Antibody variants against the BAZ1A bromodomain

Target, the bromodomain of BAZ1A (UniProt Q9NRL2): GGVHELSAFEQLVVELVRHDDSWPFLKLVSKIQVPDYYDIIKKPIALNIIREKVNKCEYKLASEFIDDIELMFSNCFEYNPRNTSEAKAGTRLQAFFHIQAQKL

Starting Fv, numbered sequentially along each chain: VH: QVQLQESGPGLVKPSQTLSLTCTVSGNSISIGYTWHWIRQHPGKGLEWIGSIYFSGRTEYNPSLKSLVTISADTSKNQFSLKLSSVTAADTAVYYCARGPYTKENYYMDVWGQGTTVTVSS VL: DIQMTQSPSSVSASVGDRVTITCKASQSISSHVAWYQQKPGKAPEPLIFSASYIYSGVPSRFSGSGSGTDFTLTISSLQPEDFATYYCQQANSFPLTFGQGTKLEIK

Modelled complex:
Amino acid sequence: GGVHELSAFEQLVVELVRHDDSWPFLKLVSKIQVPDYYDIIKKPIALNIIREKVNKCEYKLASEFIDDIELMFSNCFEYNPRNTSEAKAGTRLQAFFHIQAQKL
Amino acid sequence: QVQLQESGPGLVKPSQTLSLTCTVSGNSISIGYTWHWIRQHPGKGLEWIGSIYFSGRTEYNPSLKSLVTISADTSKNQFSLKLSSVTAADTAVYYCARGPYTKENYYMDVWGQGTTVTVSS
Amino acid sequence: DIQMTQSPSSVSASVGDRVTITCKASQSISSHVAWYQQKPGKAPEPLIFSASYIYSGVPSRFSGSGSGTDFTLTISSLQPEDFATYYCQQANSFPLTFGQGTKLEIK
């Protein structure tokens, strides 16, 4: 997309980072702290990586940006049981994202 | 833009297996979404058949018990429905649909055009 | 299984009328309701997710409300193109279930 799309992607990523429930998603999960994570999650991604991709203009379509955000949530839900703090945070942040994504 | 297209035979004989395929364009089925099959009987409402997650895990309507199988072929960017031992009661328009992968809010944001399947001798 | 009961089953109304369709869940589903519009011979089209959020491109005359068990879809000023059948869907838990539909006919 054009300059307006890239600005919209940046604004949305900033809103996600600022959200109270962003804490599980700010950076990649530590293999030291969570040794089995990368045995289960094959396409890891986090908000800092997505923001860097926006800054480097790596998203050519809004759908590519949306897909990375959805992958981030899907990894969270695949790894974490429903009742964990991580899954609950992910659920709330994803709901916020779906509302904000209507503006893209 | 994401588009879903159902394909398969329109006429199936009783006791045979109904086999349908949903071809997805504009989106990889191996990225972060949940893929659904829904049907609509003539003059009636909508019935969810089942879903497959991007990971390959499935959920099925208990009313269809062990008659339904949903699978994915990531190399063709397709997911498929097989419904065994069909009867006239399986005559319906069949839709595929996409939704987010989620823990609690399974709405469907993209639908295919639908394909009519008639089960008849 | 969560049963969704829509009211009314059908309604006939004039252009410009306010139309309200209700959907009642057999148990609490938070705000996990979606609404779809289906025109004859066409696939369902998404209107609303999470009880009250309209999709981009949906006319602003459509609105949704509710939480728990009681949900409504409102068309504030009915237009001729709104002739369709409307379905609610509980999105809270498997098996996913739909209301039986409300057929809206325009006089």

All structures and binding outcomes reported here were computed rather than measured.

1. The first candidate carried heavy-chain S30D in CDR-H1, where Ser30 only grazed target Lys43. The result was a predicted gain, and the candidate became the baseline. Asp30 formed a salt bridge with Lys43, so the benefit probably came from placing a negative charge beside the lysine.

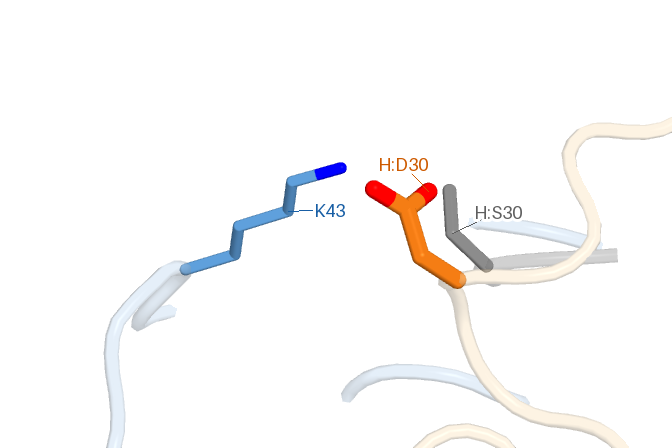
Heavy-chain S30D beside target Lys43, with the old side chain gray, the new one orange and the target blue. Dashes in these pictures mark polar contacts in a single prediction; the discussion ignores those that don't recur across predictions.

2. Heavy-chain T102Y in CDR-H3 was paired with light-chain F49Y in the framework. Thr102 had made marginal contact with target Phe77 and Gln94, while Phe49 lay against target His98, Ile99 and Gln102. The pair was predicted to bind far worse and was dropped. No reliable pose emerged, so contacts could not explain the loss.

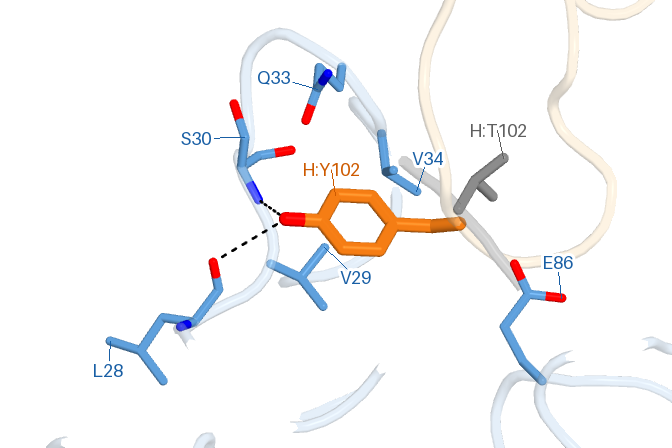
Heavy-chain T102Y, with the baseline superposed, near target Leu28, Val29, Gln33 and Val34.

3. Light-chain Y53L replaced a CDR-L2 tyrosine that rested on target Ile99. The modelled interaction got weaker, and Tyr53 stayed. Leu53 still reached Ile99, but light-chain Phe49 lost target Ile99 and Gln102, and heavy-chain Ile31 lost target Asp67. New contacts elsewhere, to target Glu78 and Gln102, apparently did not compensate. The tyrosine may have helped position Phe49.

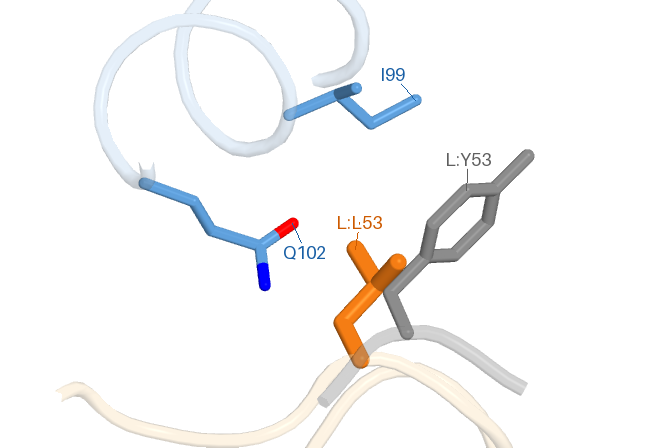
Light-chain Y53L with target Ile99 and Gln102.

4. This candidate combined heavy-chain K103Q with light-chain F49W. Lys103, in CDR-H3, had hydrogen-bonded to the target backbone at Phe77 and Asn80 and leaned on Phe77 and Arg82. Phe49 had covered target His98, Ile99 and Gln102. The combination was computed to be favorable, and both swaps entered the baseline. Gln103 kept the lysine's packing, with its backbone bonded to Arg82, and Trp49 lay against His98 and Gln102. The backbone bond to Gln102 passed from light-chain Ser56 to Ile54, and heavy-chain Tyr107 lost its packing against His98. Removing a positive charge near Arg82 or enlarging the ring at position 49 could have helped, but neither was tested alone.

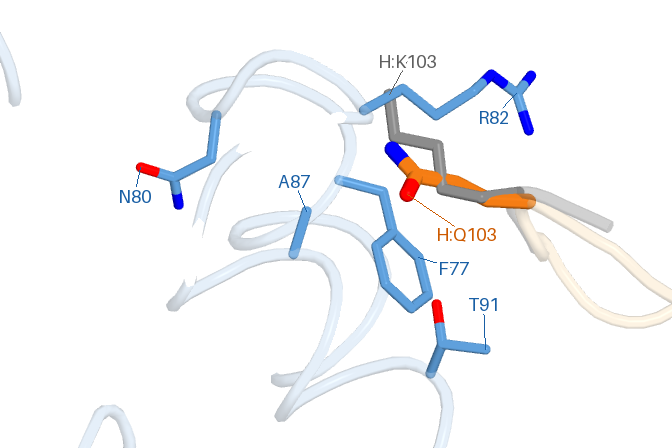
Heavy-chain K103Q with target Phe77, Asn80 and Arg82.

5. Heavy-chain T102L came with light-chain W49Q. Thr102 had brushed target Phe77 and Gln94, and Trp49 had contacted target His98 and Gln102. A large predicted loss left the baseline unchanged. The complex could not be modelled with confidence. Together with candidate 2, this suggested little room at position 102, although both candidates also altered light-chain position 49.

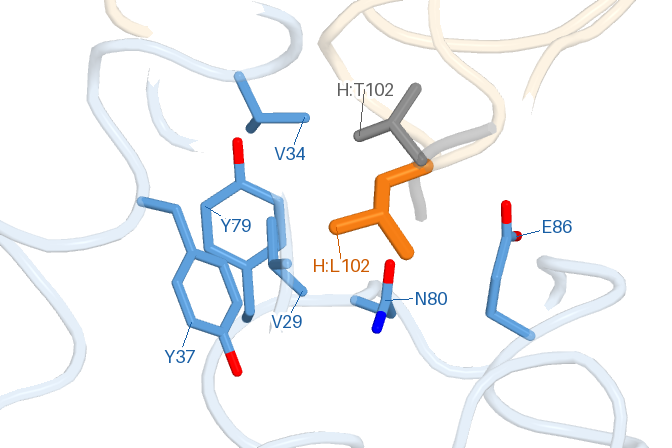
Heavy-chain T102L, overlaid with the baseline, near target Val34, Tyr37, Tyr79 and Asn80.

6. Two light-chain swaps, W49L and Y53M, replaced the tryptophan on target His98 and Gln102 and the tyrosine on target Ile99. Predicted binding was about the same, and the baseline was kept. Leu49 made no lasting contact, while Met53 settled against Gln102. On the heavy chain, Asp30 lost its salt bridge as Ile31 met target Lys43, Arg57 paired with target Glu78, and Thr102 hydrogen-bonded to target Gln94. These shifts may have balanced out, and the two aromatic rings appeared replaceable in this combination.

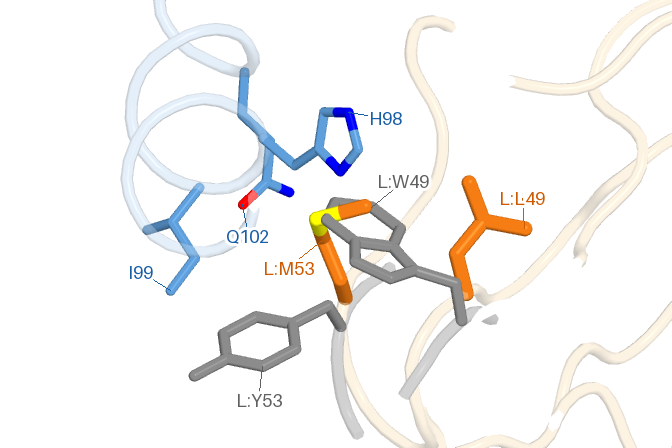
Light-chain W49L and Y53M with target His98, Ile99 and Gln102.

7. Heavy-chain E104Q neutralized a CDR-H3 glutamate that sat against target Thr91. The swap was expected to reduce affinity sharply and was not kept. The antibody took a different pose, with Gln104 hydrogen-bonding to target Asn80, Thr84 and Glu86. The negative charge may have favored the original orientation, though the Thr91 contact did not reveal how.

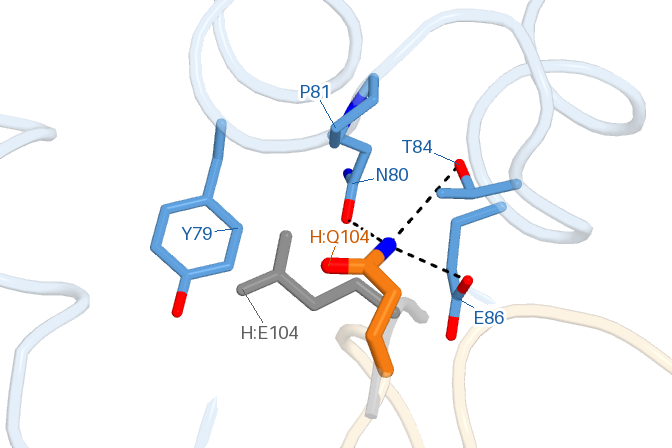
Heavy-chain E104Q, with the baseline superposed, near target Asn80, Thr84 and Glu86.

8. The heavy chain received Y33N, F54H and P100H, one swap in each CDR. Tyr33 had hydrogen-bonded to target Asp67 and lain along Asp67 and Glu70, Phe54 had touched target Ser74 and Glu78, and Pro100 had met target His98. The set was computed to be strongly unfavorable and was discarded. With no dependable pose and three swaps at once, the cause remained open.

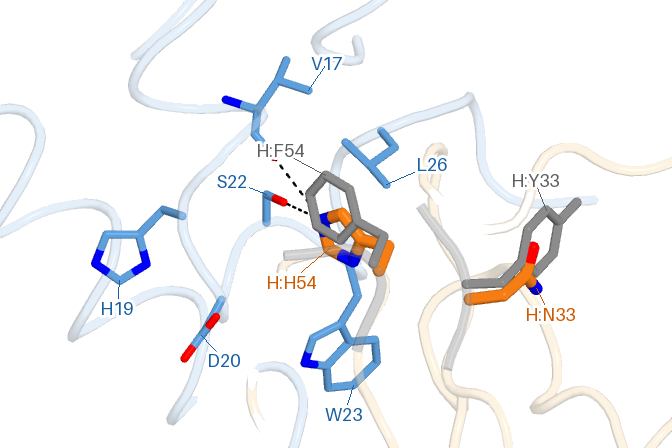
Heavy-chain F54H and Y33N, overlaid with the baseline, near target His19, Asp20 and Trp23.

9. The next heavy-chain set was N27H and I31V in CDR-H1 with F54Y in CDR-H2. Asn27 had hydrogen-bonded to target Asp67, Ile31 had rested on that same aspartate, and Phe54 had touched target Ser74 and Glu78. The modelled interaction got much stronger, and all three swaps joined the baseline. His27 kept the bond to Asp67 and added packing, while Val31 nestled against target Lys43 and Leu71. Tyr54 retained the ring contacts and hydrogen-bonded to the target's Asn75 side chain and Ser74 and Asn75 backbone. A hydroxyl plausibly suited this polar stretch of helix, and Leu71 offered valine a nonpolar partner, but the credit belonged to the set.

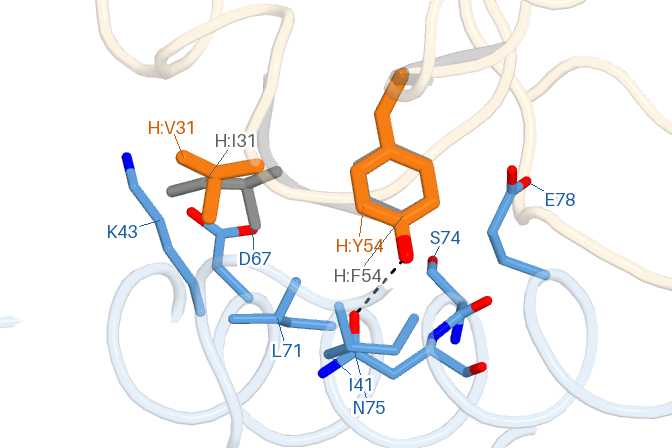
Heavy-chain F54Y and I31V with target Lys43, Asp67, Leu71, Ser74, Asn75 and Glu78.

10. Heavy-chain V31I, Y54F and P100A were made together. Val31 had contacted target Lys43 and Leu71, Tyr54 had engaged target Ser74, Asn75 and Glu78, and Pro100 had abutted target His98. This candidate was predicted to bind much worse, so the baseline stood. Its pose was uncertain. Losing the tyrosine hydroxyl or the rigidity of proline could have contributed, as could the extra bulk at position 31.

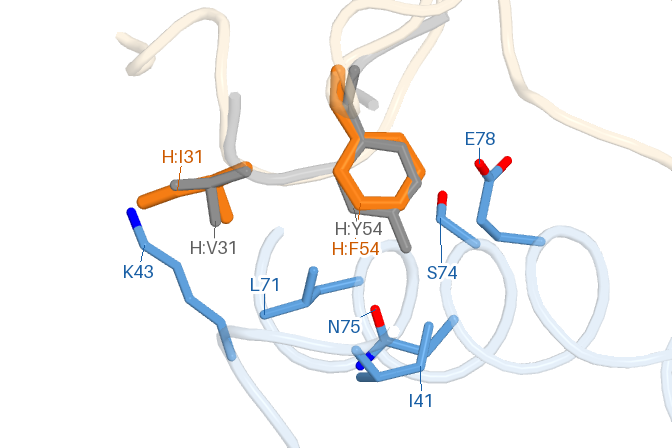
Heavy-chain Y54F and V31I with target Lys43, Leu71, Ser74 and Asn75.

11. Heavy-chain V31I was combined with light-chain W49E, changing the valine on target Lys43 and Leu71 and the tryptophan on target His98 and Gln102. The predicted loss was large, and neither swap was retained. No trustworthy contacts could be read. Leucine had been tolerated at position 49 in candidate 6, so the new charge or the isoleucine seemed likelier causes than the missing ring alone.

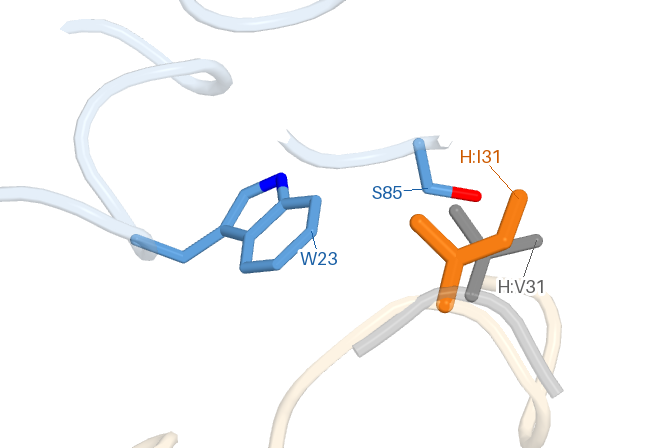
Heavy-chain V31I, with the baseline superposed, near target Trp23 and Ser85.

12. Heavy-chain H27N and V31I restored two starting residues, replacing the histidine bonded to target Asp67 and the valine against target Lys43 and Leu71. The pair was computed to be highly unfavorable and was set aside. The model gave no convincing pose. Heavy-chain Tyr54 was still present, which implied that its presence alone could not sustain the gain of candidate 9, and that His27, Val31 or both mattered.

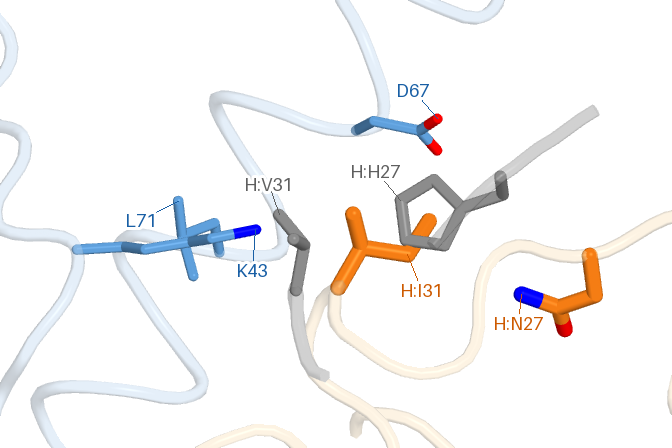
Heavy-chain V31I and H27N with target Lys43, Asp67 and Leu71.

13. Heavy-chain R57H changed the CDR-H2 arginine that formed a salt bridge with target Glu78. The modelled interaction became far weaker, and Arg57 remained. Although the new pose was unreliable, histidine is shorter and mostly uncharged, so it probably could not maintain the ion pair.

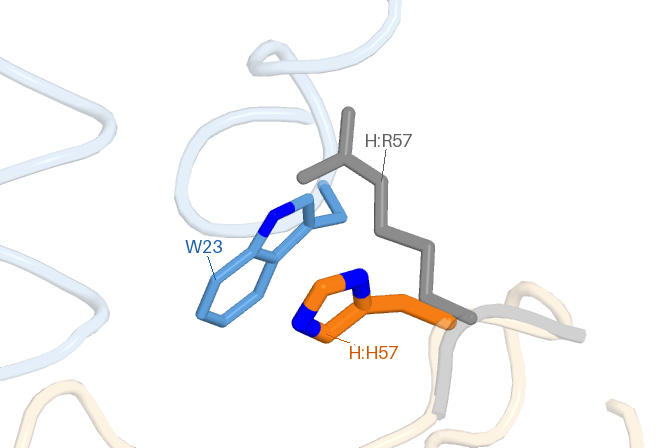
Heavy-chain R57H, overlaid with the baseline, near target Trp23.

14. Heavy-chain Y33W was tested with heavy-chain E104T. Tyr33 had engaged target Asp67 and Glu70 through its side chain and Ser74 through its backbone, while Glu104 had touched target Thr91. The swaps were expected to reduce affinity greatly and were dropped. No well-defined complex was obtained. Loss of the charge at position 104 echoed candidate 7, but the bulkier tryptophan may also have interfered.

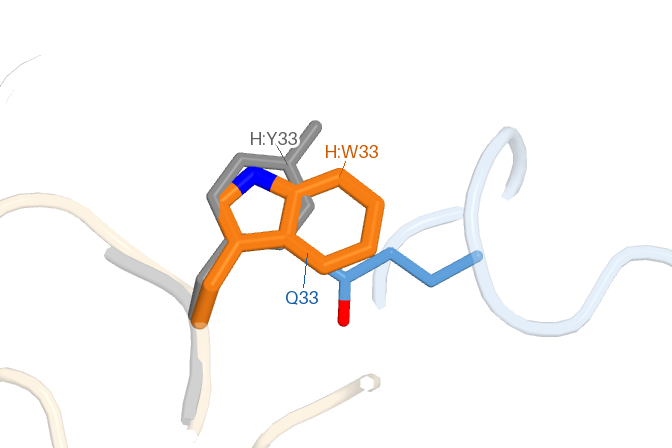
Heavy-chain Y33W, with the baseline superposed, near target Gln33.

Candidate 9 was the best overall, with a confidently modelled interface and far better predicted binding than the start. It carried heavy-chain N27H, S30D, I31V, F54Y and K103Q, plus light-chain F49W.

Final sequence: VH: QVQLQESGPGLVKPSQTLSLTCTVSGHSIDVGYTWHWIRQHPGKGLEWIGSIYYSGRTEYNPSLKSLVTISADTSKNQFSLKLSSVTAADTAVYYCARGPYTQENYYMDVWGQGTTVTVSS VL: DIQMTQSPSSVSASVGDRVTITCKASQSISSHVAWYQQKPGKAPEPLIWSASYIYSGVPSRFSGSGSGTDFTLTISSLQPEDFATYYCQQANSFPLTFGQGTKLEIK

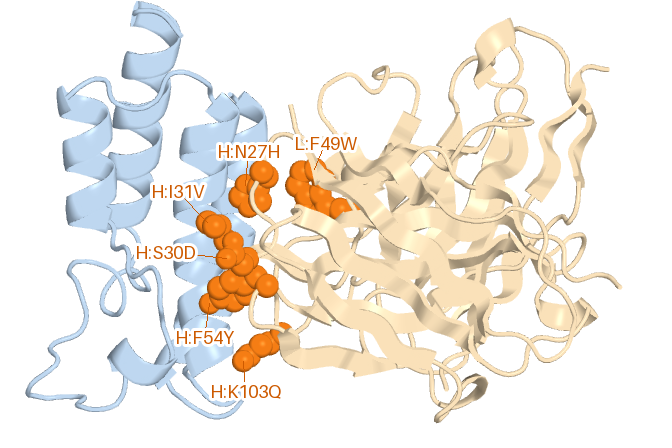
The whole final complex, with the target pale blue, the antibody pale orange and side chains that differ from the start as orange spheres.

The predictions favored a heavy chain that complemented the target's charges, with Asp30 facing target Lys43 and Arg57 facing target Glu78. They also preferred glutamate to glutamine at heavy-chain position 104. Single swaps supported all three preferences. Along target residues 67 to 78, they favored heavy-chain His27, Val31 and Tyr54 as a group: hydrogen-bonding rings and a compact nonpolar side chain. Heavy-chain Tyr33, Pro100, Tyr101 and Tyr107 also carried the modelled interface, though none was varied alone. Neutral heavy-chain Gln103 near target Arg82 was favored jointly with light-chain Trp49, and the target patch of His98, Ile99 and Gln102 accepted aromatic residues or a leucine and methionine pair at light-chain positions 49 and 53. The predictions disfavored light-chain Leu53 on its own, and combinations that enlarged heavy-chain Thr102, returned heavy-chain Val31 to isoleucine, replaced heavy-chain Tyr33 or Pro100, or put glutamine or glutamate at light-chain position 49.